A phenylalanine sits on a helix of the bacterial KTSC domain-containing protein, among hydrophobic and acidic neighbours and beside a short strand. This surface was the target for a series of nanobody variants. Every structure and binding outcome described here came from computational prediction, and none was measured.

Target sequence: MEFPRSSVIKSADYDPEARTLDVTFRTDRRYTYFGVPDHVFDALVTASSAGEYFNTHIRDHYESERH

Starting nanobody: QLQLVESGGGLVQAGGSLRLSCTASGRTYAMGWFRQGPGKEREFVASIIILLGITYYADSVKGRFTISRDNAKNTLYLQMNSLKSEDTAVYYCAKLKFSFSESPSKTLESANVWGKGTRVTVSS

This is the structural model for those sequences.
């Protein structure tokens, strides 16, 4: 089974204890999203389009900080 | 805060088998094994994307090594069969960033938490 790819997101680092999601975009911009529950990250990594899921359910739904 | 502890290293004859274990102190989503042989740079061995059950292997270990995971114990395994002298190395368990853009979890840059390593010596 091939892993779904995204033209929006390069990588993510999720900390379930802190509930922080560090995202590196294909543009190499980095953001941290706060208060992200486990089930949201589970959905992101299992989505058929991770970029679409991110844009719809994460980007504007959680407080964030640009690096 | 996440801690990774490897075990299972030792001395083994060429052609033999060994199983490495790595226990994580918390939930992880992507993990891998890396190794560093004498005088060499640390290199990728195998990785797993836990929720999807997807595994990747370096060409040098395909067919001989198997990565697996026990989710209940937060424990990652590396079954190493048909061992060769060139497999002699310190083996490191790592937590990986989740990659969406290429063959995920194959590069050193993907790893952001490391164990202390366990030494495997393959004698002829």
């Amino acid at each position: 089974m091939e892993f779904p790819r995204s033209s929006v997101i390069k990588s993510a680092d999720y900390d379930p204890e802190a509930r922080t999601l560090d995202v590196t975009f294909r543009t190499d911009r980095r953001y941290t999203y706060f208060g992200v529950p486990d089930h949201v990250f589970d959905a992101l990594v299992t989505a058929s389009s991770a970029g679409e899921y991110f844009n719809t359910h994460i980007r504007d739904h959680y407080e964030s900080e640009r690096h | 805060q996440l801690q990774l502890v490897e075990s299972g290293g030792g001395l083994v004859q060429a052609g033999g088998s060994l199983r490495l274990s790595c226990t994580a102190s918390g939930r992880t989503y992507a993990m891998g094994w890396f190794r560093q042989g004498p005088g060499k740079e640390r290199e990728f061995v195998a990785s797993i994307i836990i929720l999807l059950g997807i595994t990747y292997y370096a060409d040098s270990v395909k067919g001989r090594f198997t990565i697996s995971r026990d989710n209940a114990k937060n424990t990652l395994y590396l079954q190493m069969n048909s061992l060769k002298s060139e497999d002699t190395a310190v083996y490191y368990c790592a937590k990986l960033k989740f990659s969406f853009s290429e063959s995920p979890s194959k590069t050193l840059e993907s790893a952001n938490v490391w164990g202390k390593g366990t030494r495997v010596t393959v004698s002829s």

Residues are numbered sequentially along each chain, without an antibody numbering scheme. Each step altered the working design, the best variant so far, and its changes were carried forward only if the modelled interaction became stronger.

The first step made S99D and F100I in the nanobody's third binding loop, CDR3. Ser99 only grazed the target, whereas Phe100 lay against target Ile9, Lys10, Ser11, Leu44 and Ala50 and formed backbone hydrogen bonds with Ser6 and Lys10. The modelled interaction became far weaker, leaving no reliable binding pose. Either the new charge or the loss of the ring could have been responsible.

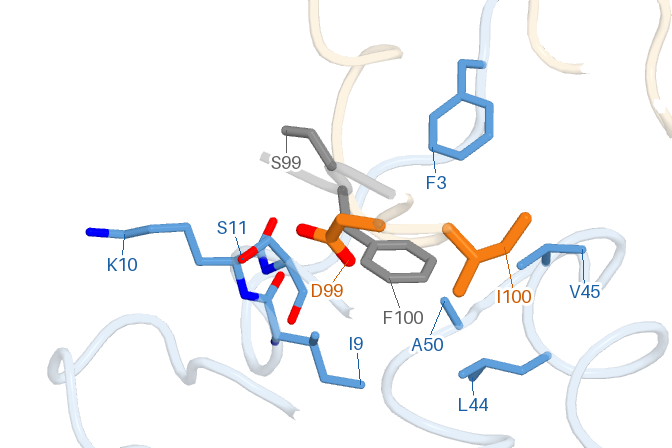
S99D and F100I overlaid on the earlier pose near target Ile9, Lys10 and Ala50, with old side chains gray, new ones orange and target residues blue. Only one of the repeated predictions is pictured each time, with dashes for its possible hydrogen bonds; the discussion ignores those that don't recur across predictions.

The second step paired Y29T in CDR1 with S101E in CDR3. Tyr29 rested on the target's Tyr14 and helical Phe41, while Ser101 made only glancing contacts. The pair greatly weakened the modelled interaction, and the binder could not be placed with confidence. Threonine was probably too small to replace the ring, although the glutamate may have contributed.

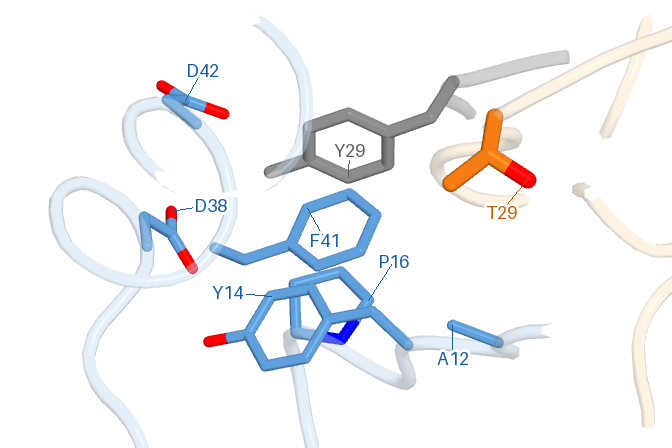
Y29T beside target Tyr14, Pro16 and Phe41.

Next, L51F enlarged a CDR2 leucine that touched Asp42 and Thr46 on the target helix. The modelled interaction got weaker. Phe51 kept only the Thr46 contact, and the binder's Leu52 lost its own contact with that residue, suggesting that the rigid ring crowded the loop.

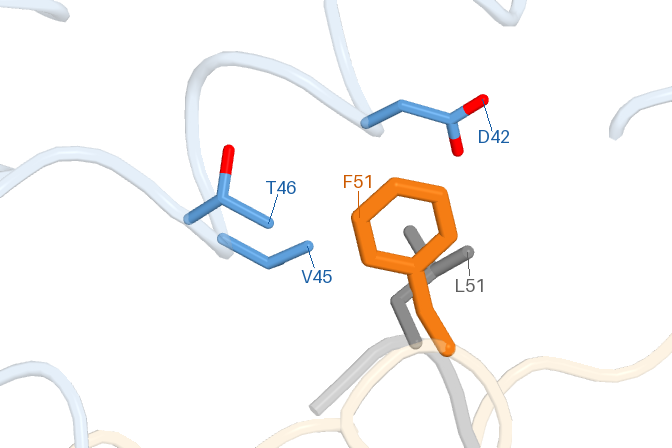
L51F beside target Asp42, Val45 and Thr46.

The fourth step, F98V, shrank a CDR3 residue that lay against target Phe3 and Val45 and shared a backbone hydrogen bond with Ala12. The modelled interaction grew far stronger, and the change entered the working design. Val98 kept the backbone bond and nestled against target Phe41 and Val45. The binder's Leu52 also reached Val45, while it and Ile54 left target Phe3. A compact, beta-branched residue suits strand pairing and probably let the binder settle against the helix.

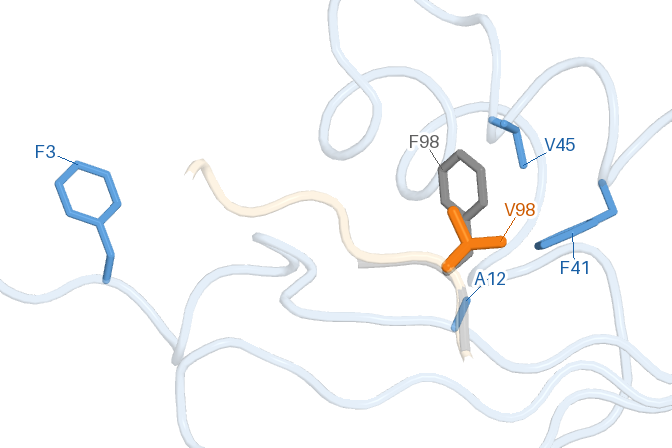
F98V among target Phe3, Ala12, Phe41 and Val45.

I54L in CDR2 and P104D in CDR3 then replaced two residues with no consistent target contact in the working design. The result was a stronger modelled interaction, so both were kept. Asp104 touched target Lys10 and formed a salt bridge with Arg26, while Leu54 remained unengaged. The charge pair may have outweighed some packing lost by binder Leu52 and Phe100, but neither change was tested alone.

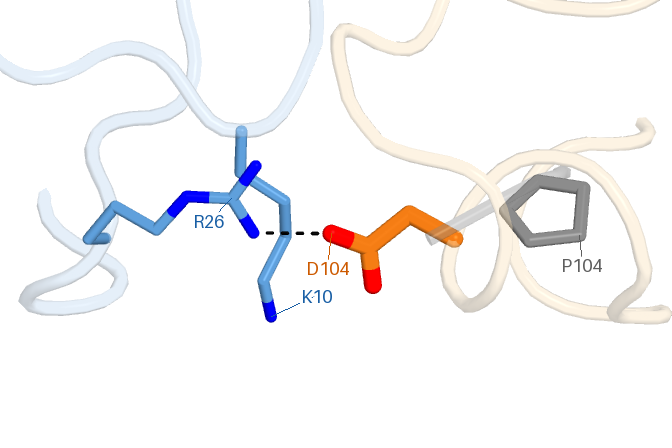
P104D near target Lys10 and Arg26, with the old binder overlaid on the new pose.

The sixth step combined R27S in CDR1 with L51F. Arg27 formed a salt bridge with target Asp42, and Leu51 touched target Asp42, Val45 and Thr46. The modelled interaction was much weaker. In a shifted pose, Ser27 met target Glu17, Phe51 moved to target Pro16 and Asp38, and the binder's Asp104 lost its salt bridge. Removing a charge while adding bulk apparently disturbed the alignment along the helix.

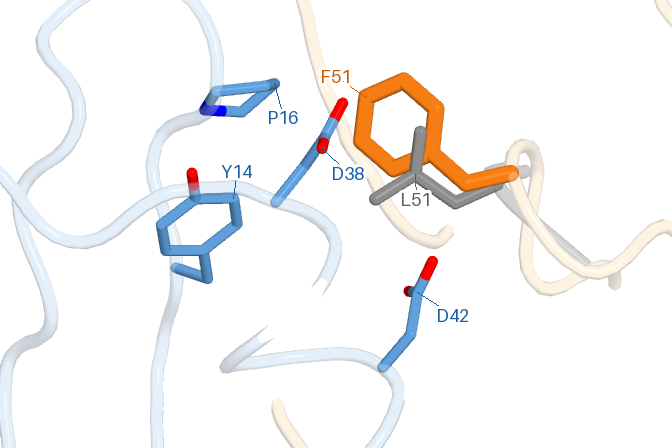
L51F near target Pro16, Asp38 and Asp42, with the old binder overlaid on the new pose.

F100Q put an amide in place of the ring that now contacted target Ile9, Ser11, Ala12 and Ala50. This alone made the modelled interaction far weaker, and no dependable pose emerged. Flexible, polar glutamine was presumably a poor match for this largely nonpolar patch.

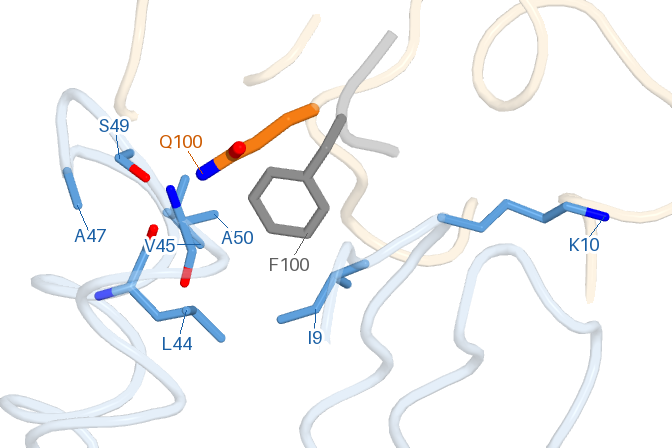
F100Q overlaid on the earlier pose near target Ile9, Leu44 and Ala50.

Near the end of CDR3, N112D altered an asparagine that hydrogen-bonded to Asp13 on the target strand. The modelled interaction weakened sharply. Asp112 found no steady partner, the pose moved, and binder Arg27 lost its salt bridge to target Asp42. The likely cause was the exchange of a hydrogen-bond donor for a carboxylate that repelled Asp13.

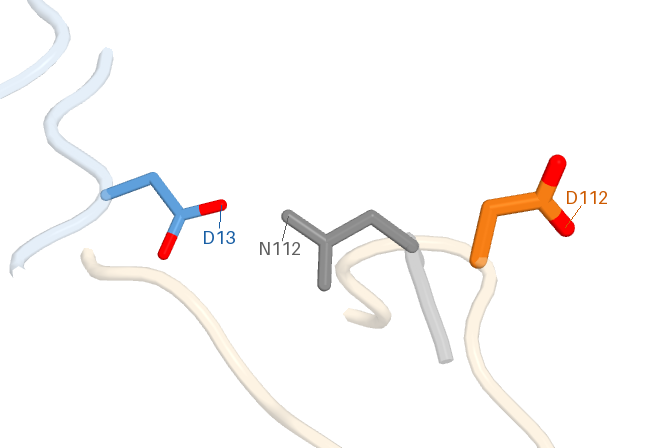
N112D beside target Asp13.

The ninth step, F100E, introduced an acid where the phenylalanine met target Ile9, Ser11, Ala12 and Ala50. A far weaker modelled interaction followed, with no trustworthy placement of the binder. Burying a charge is costly, which probably compounded the loss of ring packing.

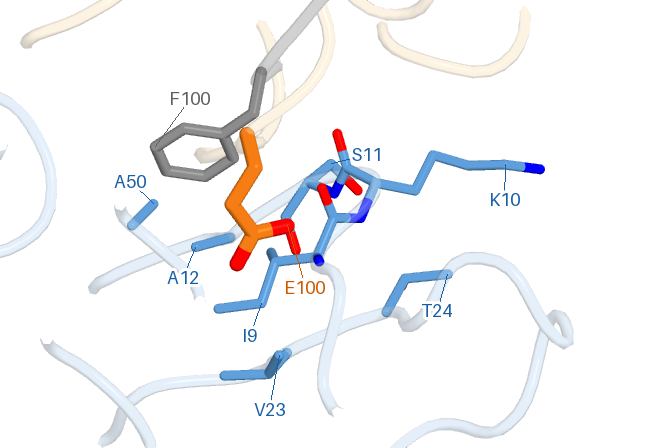
F100E overlaid on the earlier pose near target Ile9, Ala12 and Ala50.

Y29V and F100N replaced two aromatic residues together, one resting on target Tyr14, Pro16 and Phe41 and the other on the patch around target Ile9. The modelled interaction became much weaker and the pose uncertain. Both replacements offered less nonpolar surface, though their effects could not be separated.

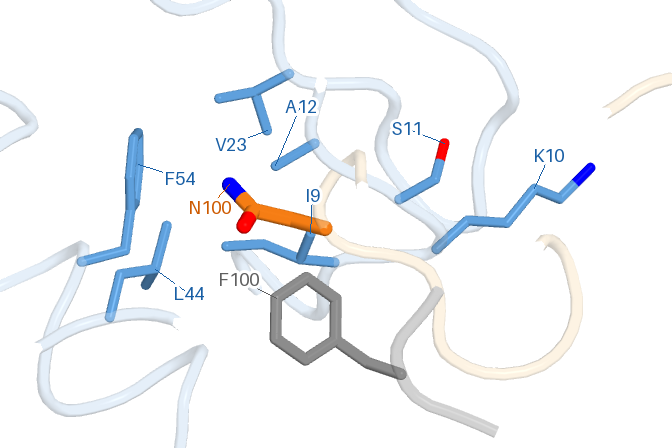
F100N overlaid on the earlier pose near target Ile9, Ser11 and Ala12.

Y29H and V98L changed two residues that shared target Phe41, with Val98 also touching target Val45. Together they left the modelled interaction far weaker. Both new residues retained the old contacts, and His29 added a hydrogen bond to target Asp42, but the pose shifted and binder Asp104 parted from target Lys10 and Arg26. The local contacts did not explain the result, although altered shapes may have displaced the rest of CDR3.

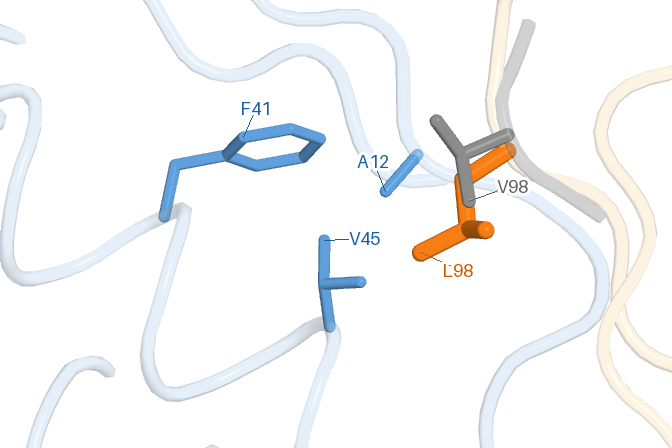
V98L beside target Ala12, Phe41 and Val45.

The twelfth step made V98W and S101Q. Val98 fitted against target Phe41 and Val45, while Ser101 merely brushed target Arg26. The modelled interaction weakened greatly, and no convincing complex formed. Tryptophan plausibly overfilled a space where valine had already outperformed phenylalanine, though an effect of the glutamine could not be excluded.

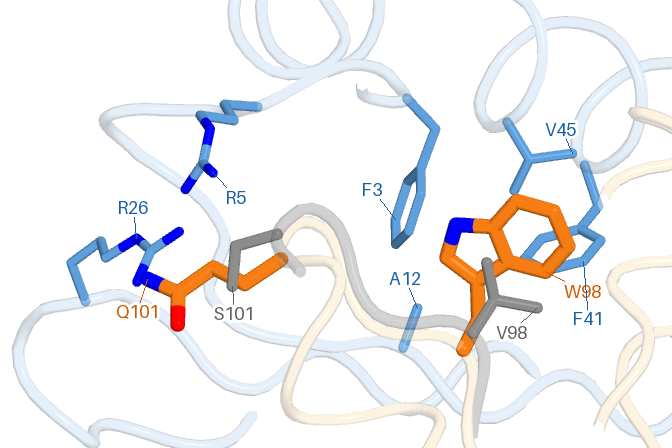
V98W and S101Q with target Ala12, Arg26, Phe41 and Val45.

Y29L exchanged the ring lying on target Tyr14, Pro16 and Phe41 for an aliphatic side chain. The modelled interaction came out far weaker, without a reliable pose. Hydrophobicity alone seemed insufficient here, perhaps because aromatic and proline rings pack well against a flat partner.

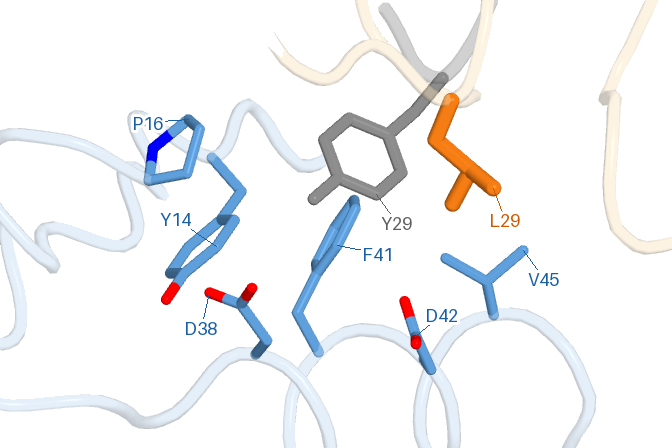
Y29L among target Tyr14, Pro16 and Phe41.

In CDR3, D104E lengthened the acid that engaged target Lys10 and Arg26, and T107S trimmed a residue with no lasting target contact. The modelled interaction strengthened, and both changes joined the working design. Glu104 kept both partners, while Ser107 stayed free. Elsewhere, binder Leu52, Leu54 and Phe100 gained contacts with target Val45, Arg5 and Lys10, respectively. The longer acid may have held the salt bridge while letting the loops settle, but the serine could also have helped.

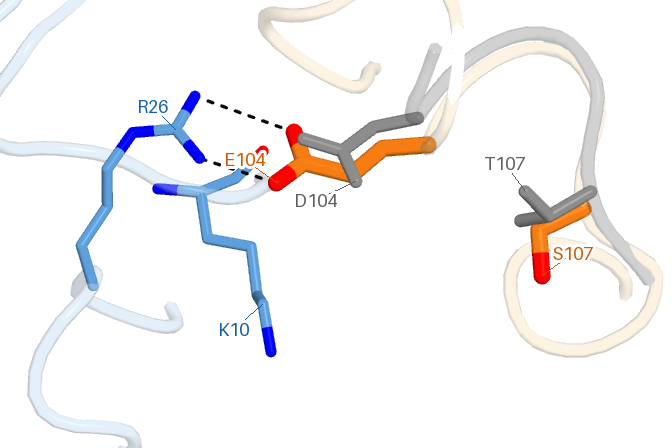
D104E and T107S with target Lys10 and Arg26.

The fifteenth step coupled K97G with the reversal E104D. Lys97 of CDR3 lay along target Ser11 and Asp13, and Glu104 paired with target Arg26. The modelled interaction got far weaker, and the binder's position became uncertain. Because aspartate had supported a defined pose before, suspicion fell on glycine, which removed a positive side chain near Asp13 and probably loosened the backbone.

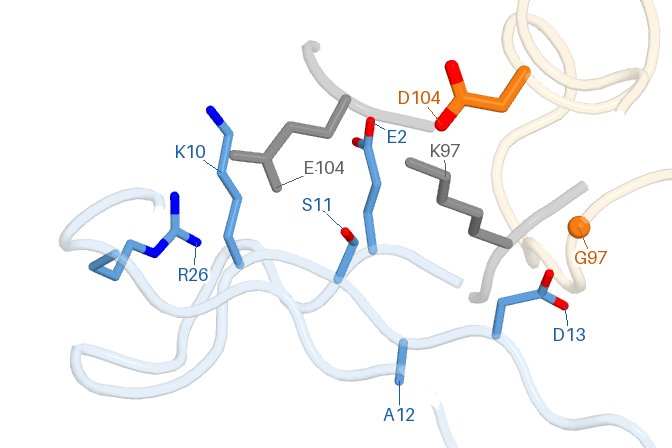
K97G and E104D with target Lys10, Ser11, Asp13 and Arg26.

F100Y and N112H came next. Phe100 by now touched target Arg5, Ser6, Ile9, Lys10, Ser11 and Ala50, and Asn112 still bonded to target Asp13. The modelled interaction was much weaker, and no credible pose remained. The added hydroxyl may have been hard to bury, or histidine may have missed the geometry of the asparagine's bond.

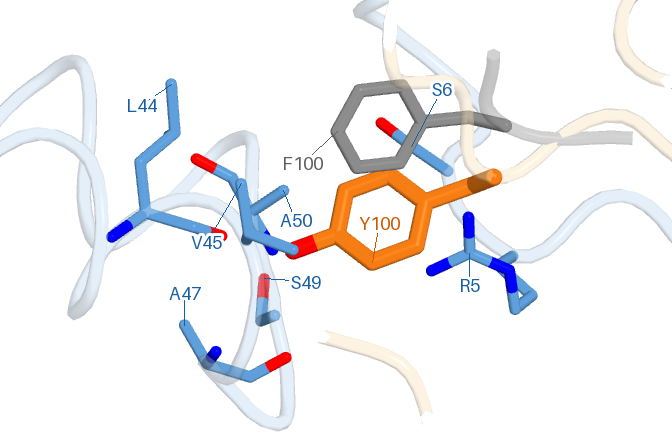
F100Y overlaid on the earlier pose near target Arg5, Ser6 and Ala50.

S101T and S103D altered two CDR3 serines that hydrogen-bonded to target Glu2, with Ser101 also touching target Pro4. This weakened the modelled interaction. Thr101 kept only Pro4, Asp103 had no stable contact, and binder Glu102 lost its backbone bond to Glu2. Repulsion between the new aspartate and Glu2 was a plausible contributor.

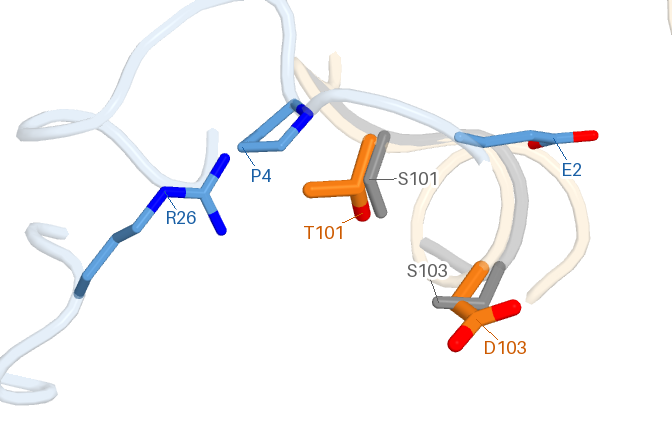
S101T and S103D near target Glu2, Pro4 and Arg26.

Y29P and S99P placed prolines in two loops. Tyr29 covered target Tyr14, Pro16 and Phe41, and the backbone of Ser99 hydrogen-bonded to target Arg5. The modelled interaction turned far weaker, with no well-defined pose. Proline restricts the backbone and lacks an amide hydrogen, so loop distortion may have added to the loss of the aromatic ring.

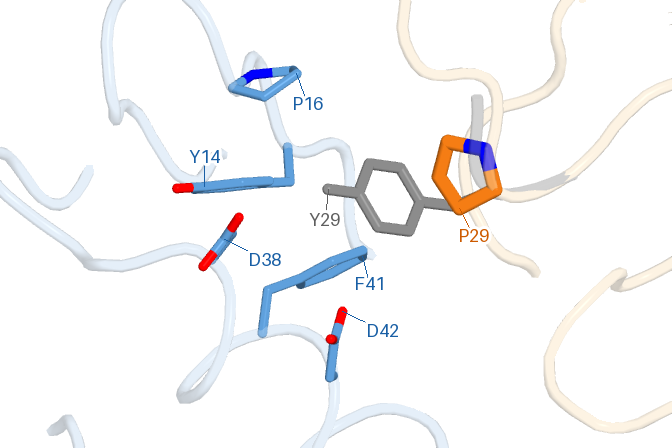
Y29P overlaid on the earlier pose near target Tyr14, Pro16 and Phe41.

The nineteenth step made R27N and Y56D. Arg27 formed salt bridges with target Asp38 and Asp42, while Tyr56, at the edge of CDR2, scarcely reached target Arg5. The modelled interaction became much weaker. Neither new residue held a steady contact, and binder Leu54, Ser99 and Phe100 each lost an interaction with Arg5. Removing a positive charge and adding a negative one probably suited this acidic target poorly.

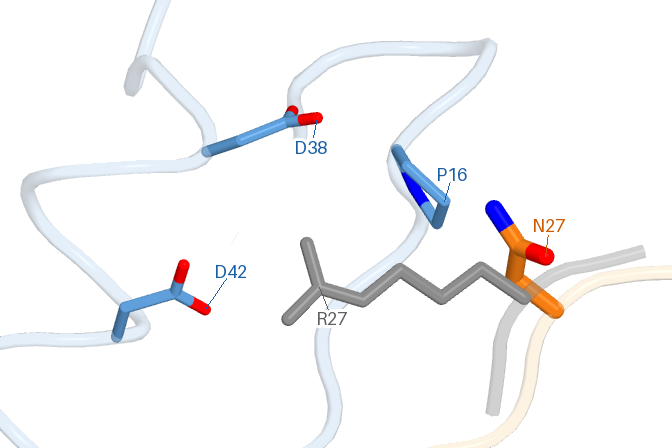
R27N near target Pro16, Asp38 and Asp42.

The best design overall was the working design from step fourteen, carrying F98V, I54L, P104E and T107S. Its modelled interaction was far stronger than that of the start, and its interface was predicted with confidence.

Final nanobody: QLQLVESGGGLVQAGGSLRLSCTASGRTYAMGWFRQGPGKEREFVASIIILLGLTYYADSVKGRFTISRDNAKNTLYLQMNSLKSEDTAVYYCAKLKVSFSESESKSLESANVWGKGTRVTVSS

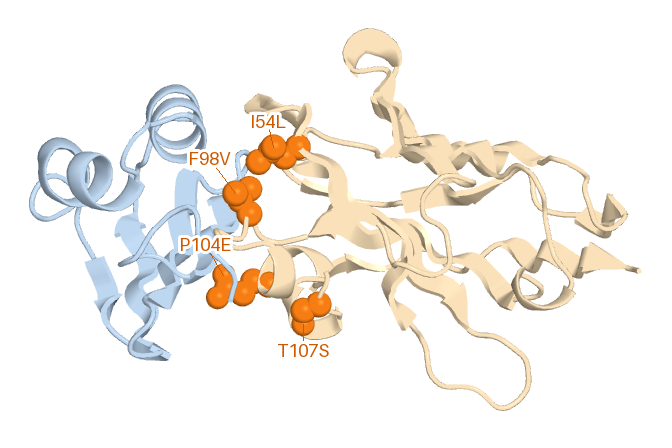
The final complex, with the target pale blue, the binder pale orange and side chains that differ from the start as orange spheres.

The predictions favored a binder built around three closely fitted residues: tyrosine at 29 against target Tyr14, Pro16 and Phe41, compact valine at 98 against target Phe41 and Val45, and phenylalanine at 100 against target Ile9 and Ala50. The latter two also made backbone hydrogen bonds to the target strand, while leucines at 51 and 52 covered the helix.

Around this core, the preferred residues complemented the target's charges. Binder Arg27 faced target Asp38 and Asp42, and binder Lys95, Lys97 and Asn112 surrounded target Asp13. An acid at binder position 104 reached target Arg26, and serines at 101 and 103 bonded to target Glu2.

The predictions argued against bulky rings at 51 and 98, leucine at 29, polar replacements at 100 and an acid facing target Asp13. Variants with glycine at 97 or prolines at 29 and 99 also fared poorly, although that evidence came only from paired changes.